Interviewer: The starting design is a nanobody against the DNA-binding domain of a gammaproteobacterial methylated-DNA-[protein]-cysteine S-methyltransferase.

Target: MATNESECKQAILACLASIPSGQVCSYGKIASLAGHPGKARYVAYILKQLPKDSRIPWHRIINAQGKCSFPIGSDKFLEQTSLLETEGVPMPLSSTSMCQYLWLG

Nanobody: QVQLQESGGGLVQAGGSLRLSCAVSGSSVSNYDMDWYRQAPGKQRELVASLIGFGVTLYADSVKGRFTITRDNAKNTVYLQMNSLKPEDTAVYYCHAERDGDDVFAPPKRYWGQGTQVTVSS

How does it sit?

Designer: Structures and outcomes here are all computed predictions, not measurements. Numbering each chain sequentially, the binder's Asp35 and Glu98 form salt bridges with target Arg41, while Asp33 lies against it. In CDR2, Ile52, Phe54, Val56 and Leu58 cover target Tyr42 and Tyr45, on the same helix. CDR3 reaches target Gly38 and Ala40. Each variant is compared with the reference, the best design so far.

Interviewer: What is the expected outcome of D35S/I52L?

Designer: Likely much impaired, with no reliable pose. Serine in CDR1 cannot replace the salt bridge to target Arg41, and leucine reshapes the CDR2 contact with Arg41 and both tyrosines. Either could be responsible.

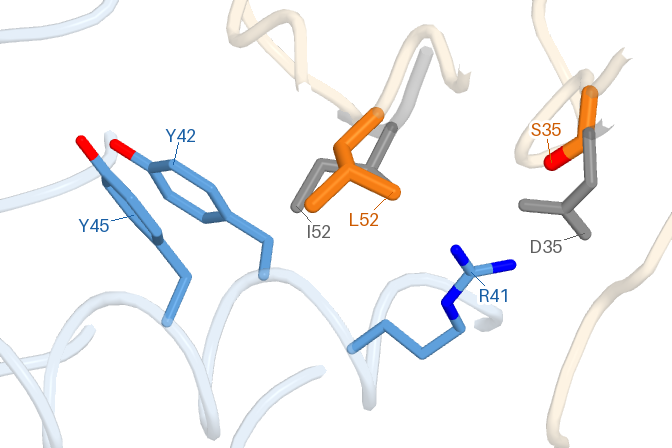
D35S/I52L near target Arg41, Tyr42 and Tyr45, with old side chains gray, new ones orange and target residues blue. These views use one predicted model apiece and draw its polar contacts as dashes; the description keeps to bonds found in a majority of the models.

Interviewer: Does D35Q/V56S reduce predicted affinity?

Designer: Yes, sharply, and the pose becomes uncertain. Glutamine offers target Arg41 no charge, while serine removes valine's nonpolar surface from the tyrosines.

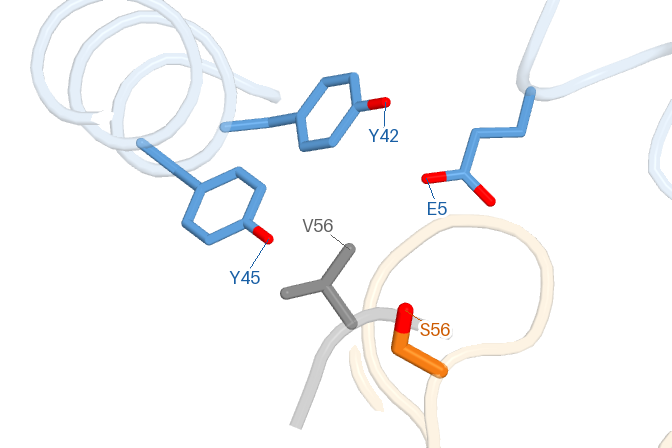
V56S beside target Glu5, Tyr42 and Tyr45.

Interviewer: Is predicted binding gained or reduced with L58K/D102T?

Designer: Reduced, without a dependable pose. Leu58 rests on target Tyr45, and CDR3's Asp102 has no steady partner. That might implicate the lysine, but the pair leaves it unproven.

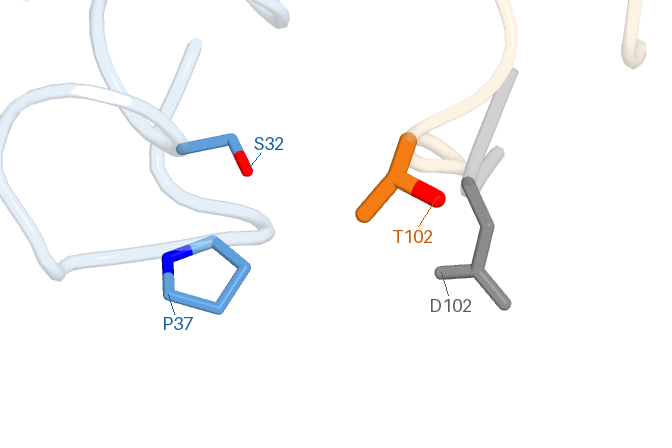
D102T, laid onto the reference pose, near target Ser32 and Pro37.

Interviewer: If we swap in S30D/D35T, does the modelled hold differ?

Designer: Yes, it weakens, and no clear pose emerges. CDR1's Ser30 only grazes target Lys39, so I suspect the loss of Asp35's salt bridge.

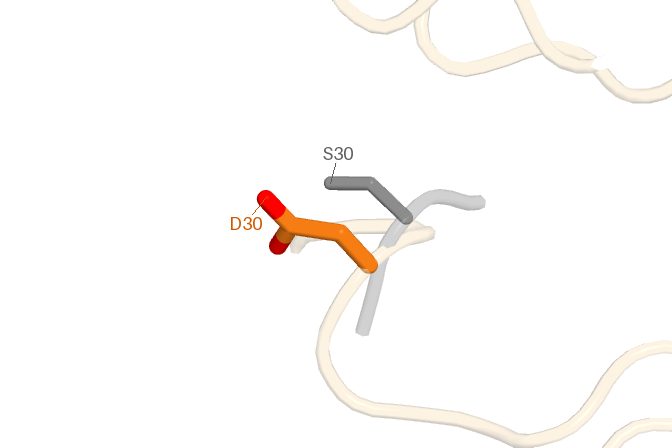
S30D, with no target residue close enough to draw.

Interviewer: What should we expect from D102T/R110K?

Designer: Binding is likely comparable to the reference, which stays. Thr102 now rests against target Ser32, while CDR3 position 110 has no steady contact with either side chain.

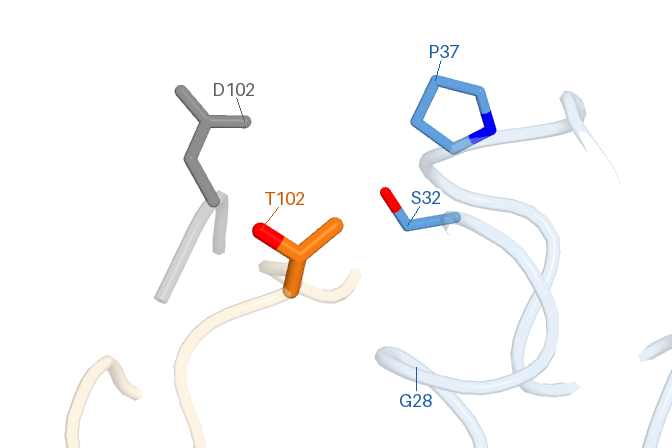
D102T near target Gly28, Ser32 and Pro37.

Interviewer: Does F54P/D100E lower the computed affinity?

Designer: No, it leaves it about as is, so neither mutation is kept. Proline retains phenylalanine's contacts with target Cys8 and Tyr42, trading His36 and Lys39 for Glu5. The longer Glu100 hydrogen-bonds to the backbone of target Gly38 instead of Ala40. CDR1 gains hydrogen bonds, but Leu58 leaves target Tyr45.

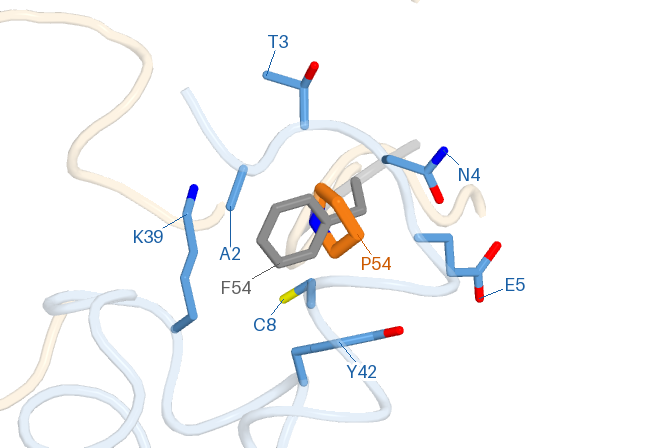
F54P near target Glu5, Cys8, Lys39 and Tyr42.

Interviewer: With F54S/L58V, is binding predicted to rise or fall?

Designer: Fall, with no trustworthy pose. Both CDR2 side chains shrink, plausibly leaving target Cys8, Tyr42 and Tyr45 less well covered.

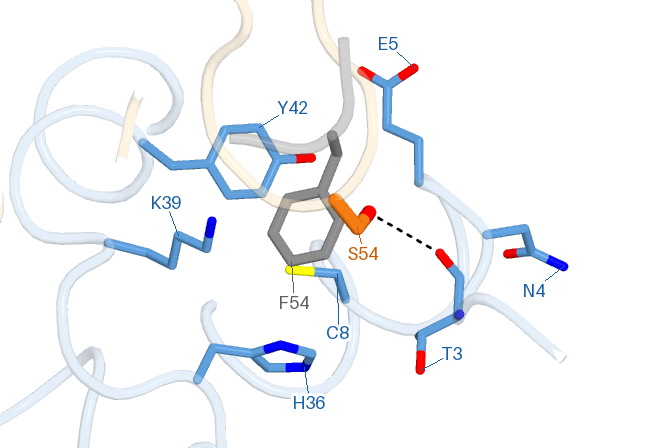
F54S near target Cys8, His36, Lys39 and Tyr42.

Interviewer: Would D35E/G53R change the modelled grip?

Designer: Yes, it loosens greatly, and the pose is unresolved. Glutamate keeps the charge but may overshoot target Arg41. Arginine adds bulk and positive charge where CDR2's glycine skims target Lys39 and Tyr42.

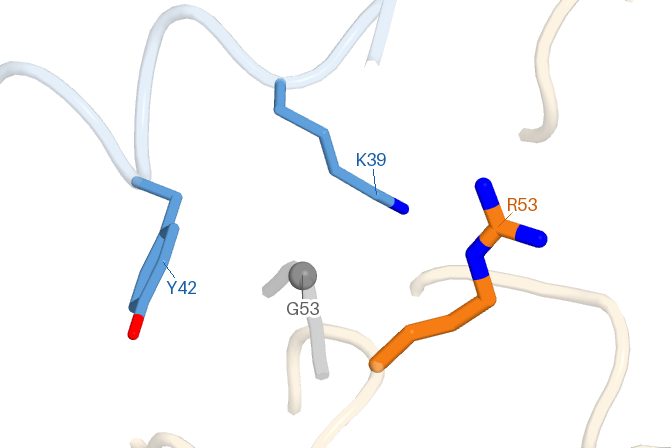
G53R beside target Lys39 and Tyr42.

Interviewer: What is the forecast for F54P/R110K?

Designer: Likely improved, and this becomes the reference. Pro54 again meets target Glu5, Cys8 and Tyr42. Target Lys39, no longer against phenylalanine, gains a salt bridge from Asp33 and a hydrogen bond from Tyr32's backbone, though it nears the positive framework Arg71. Lys110 makes no steady contact, so proline seems the likelier contributor; Glu100 may have masked a benefit earlier.

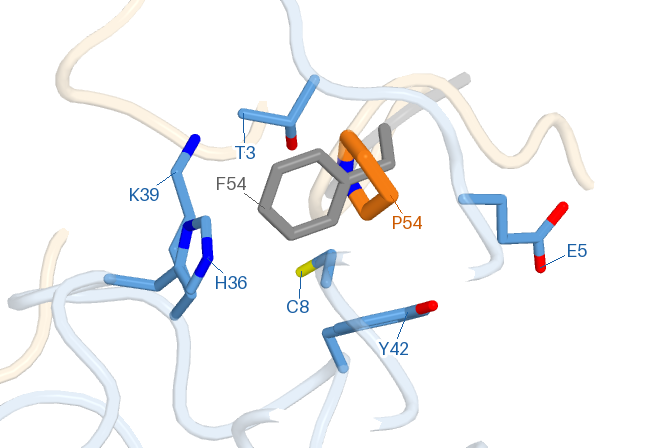
F54P near target Glu5, Cys8, Lys39 and Tyr42.

Interviewer: Does E98W/D102T reduce expected affinity?

Designer: No, it raises it, and both mutations carry forward. Trp98 replaces a salt bridge by lying against target Arg41, as aromatic rings often do with arginine, and Asp33 now pairs with that charge. Position 102 trades the reference's hydrogen bond to target Ser32 for backbone hydrogen bonds with Ser26 and Lys29. Asp100 adds bonds to the target backbone, although Ser50 loses its bond to Arg41. The credit cannot be divided.

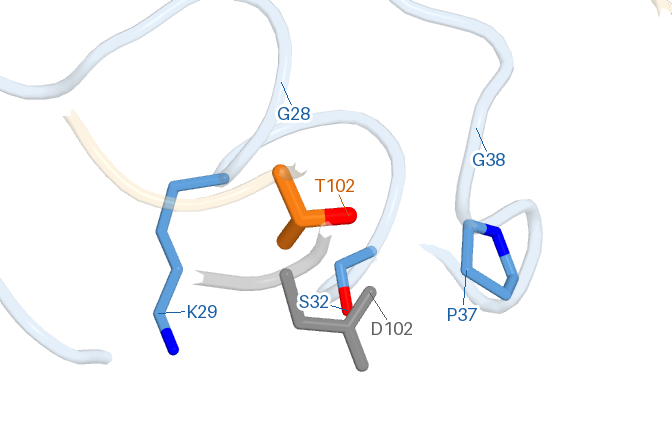
D102T near target Gly28, Lys29 and Ser32.

Interviewer: Is computed binding gained or reduced with D33Q/P54I?

Designer: Greatly reduced, with no convincing pose. Neutral glutamine cannot sustain Asp33's salt bridges to target Lys39 and Arg41, and replacing proline may also alter the CDR2 turn.

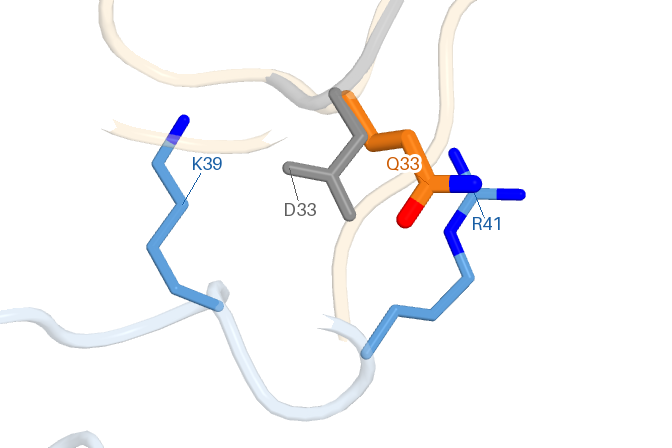
D33Q, laid onto the reference pose, near target Lys39 and Arg41.

Interviewer: If we try V56I/R99K, is the predicted hold any different?

Designer: Yes, far weaker, and the placement is uncertain. Isoleucine may crowd target Glu5 and the tyrosines, where valine fits. Lysine may miss the hydrogen bond from CDR3's Arg99 to target Pro37's backbone. Even conservative mutations can disturb a close fit.

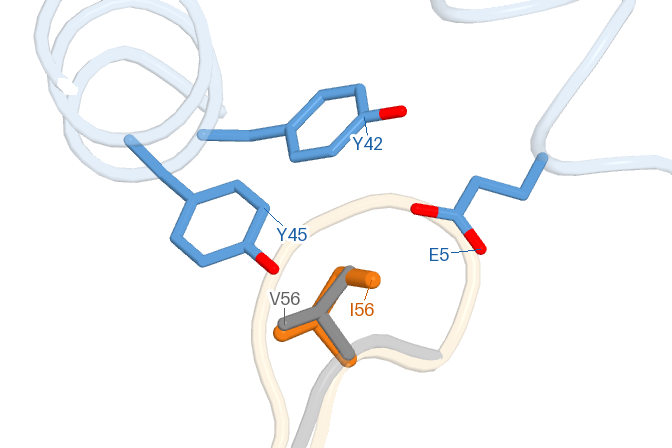
V56I beside target Glu5, Tyr42 and Tyr45.

Interviewer: How is D33Y/L58E expected to fare?

Designer: Likely much worse than the reference, with no settled pose. Tyrosine removes the charge serving target Lys39 and Arg41, while glutamate puts an acid against target Tyr45.

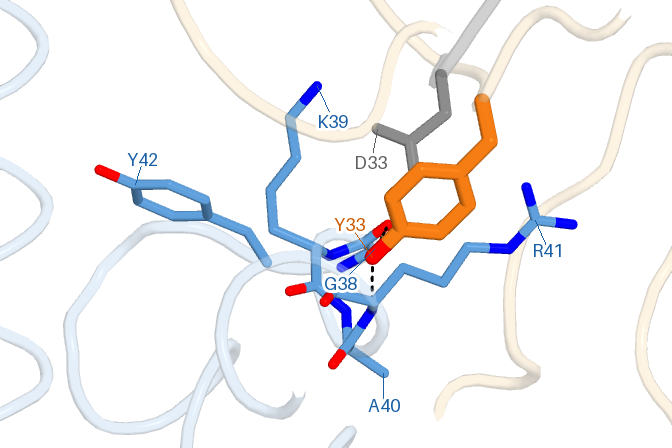
D33Y near target Lys39, Arg41 and Tyr42.

Interviewer: Does M34R/T102P cost predicted affinity?

Designer: Yes, a great deal. Proline, which lacks a backbone NH, loses Thr102's hydrogen bonds and only brushes target Lys29 and Ser32. Position 34 hardly reaches the target either way, but it usually faces the nanobody's core, so arginine could distort CDR1. Ser30 and Tyr32 lose their backbone bonds to target Lys39, though Asn31 gains one.

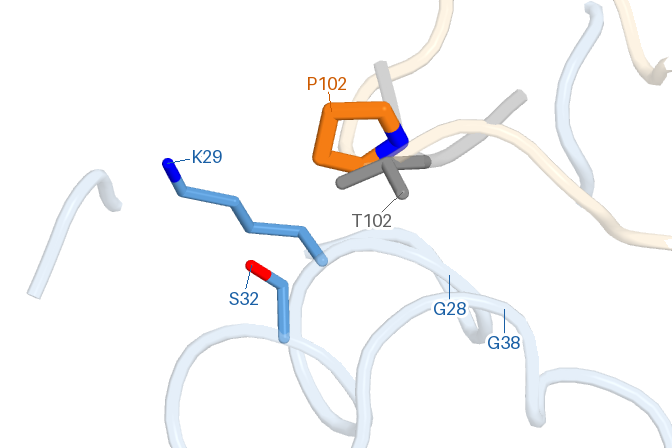
T102P near target Gly28, Lys29 and Ser32.

Interviewer: Does modelled binding go up or down with N31F/L58K?

Designer: Up, making this the reference. In CDR1, Phe31 grazes target Lys39, as asparagine does, and also Pro37. Lys58 keeps leucine's contact with target Tyr45, perhaps through its hydrocarbon stem, while Ile52 loses touch with that ring. The contacts don't explain the gain. Since L58K appears in an earlier, weaker variant, its effect may depend on context.

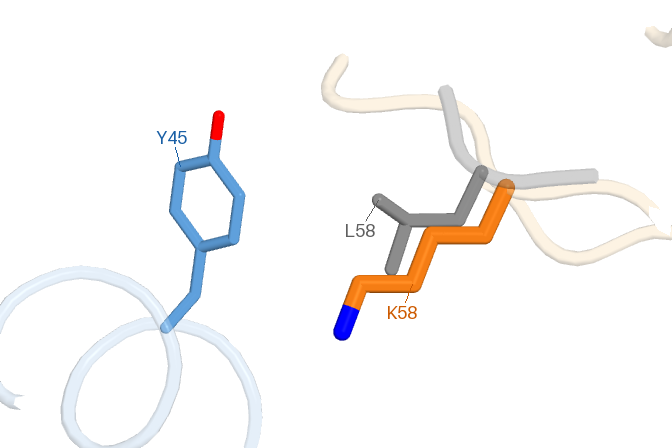
L58K beside target Tyr45.

Interviewer: With W98E/R99G swapped in, does the expected hold change?

Designer: Yes, it drops steeply, leaving no reliable pose. Glutamate removes the ring from target Arg41, but earlier references accommodate it. I therefore suspect glycine, which deletes the side chain beside target Pro37 and Gly38 and may loosen CDR3.

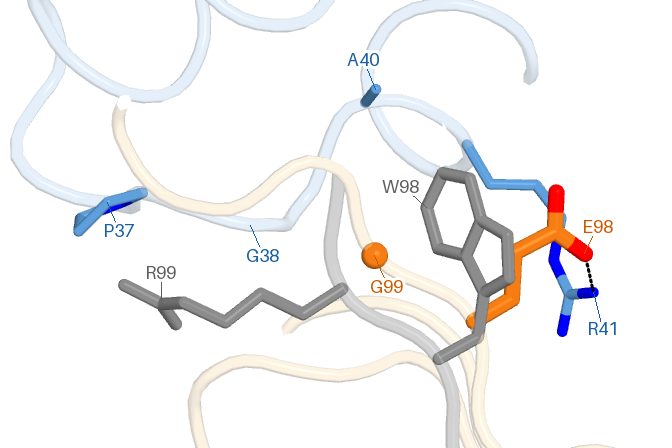
W98E/R99G near target Pro37, Gly38 and Arg41.

Interviewer: What is the prediction for D100N/T102I?

Designer: Binding is likely much impaired. Asn100 keeps hydrogen bonds to the backbone of target Lys39 and Ala40, but loses Gly38's, along with a charge suited to a helix's start. The bulkier Ile102 makes no steady contact, forfeiting the bonds to target Ser26 and Lys29.

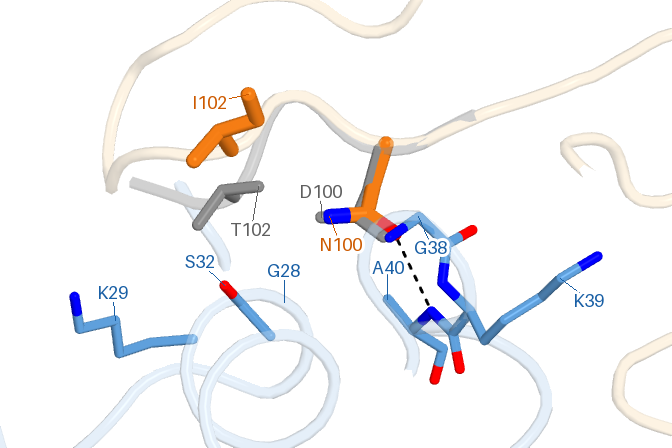
D100N/T102I near target Lys29, Gly38, Lys39 and Ala40.

Interviewer: Which design is best overall?

Designer: The one carrying N31F/F54P/L58K/E98W/D102T/R110K. It has a confidently modelled interface and is predicted to bind far better than the start.

Its sequence: QVQLQESGGGLVQAGGSLRLSCAVSGSSVSFYDMDWYRQAPGKQRELVASLIGPGVTKYADSVKGRFTITRDNAKNTVYLQMNSLKPEDTAVYYCHAWRDGTDVFAPPKKYWGQGTQVTVSS

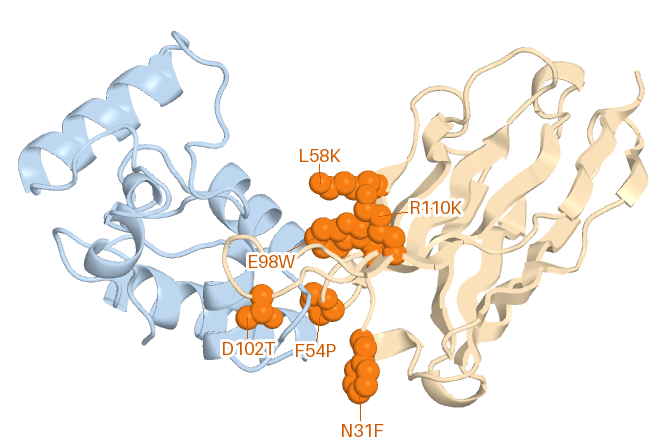
The whole final complex, with the target pale blue, the binder pale orange and side chains differing from the start as orange spheres.

Interviewer: What does this target want from a binder?

Designer: The predictions favor short acids at binder positions 33 and 35, facing target Lys39 and Arg41, with Trp98 against the arginine. Along the target's helix, they favor compact nonpolar Ile52, Pro54 and Val56, with leucine or lysine at 58. In CDR3, Arg99 and Asp100 engage the target backbone from Pro37 to Ala40, while Thr102 and Asp103 hold target Lys29. Phe105 rests by target Gln65 and Met98, though no variant probes it.

With the caution that every mutation comes paired, the predictions argue against neutralizing Asp33, replacing Asp35, resizing Val56, substituting Arg99, putting arginine at 34 or 53, or placing proline or isoleucine at 102.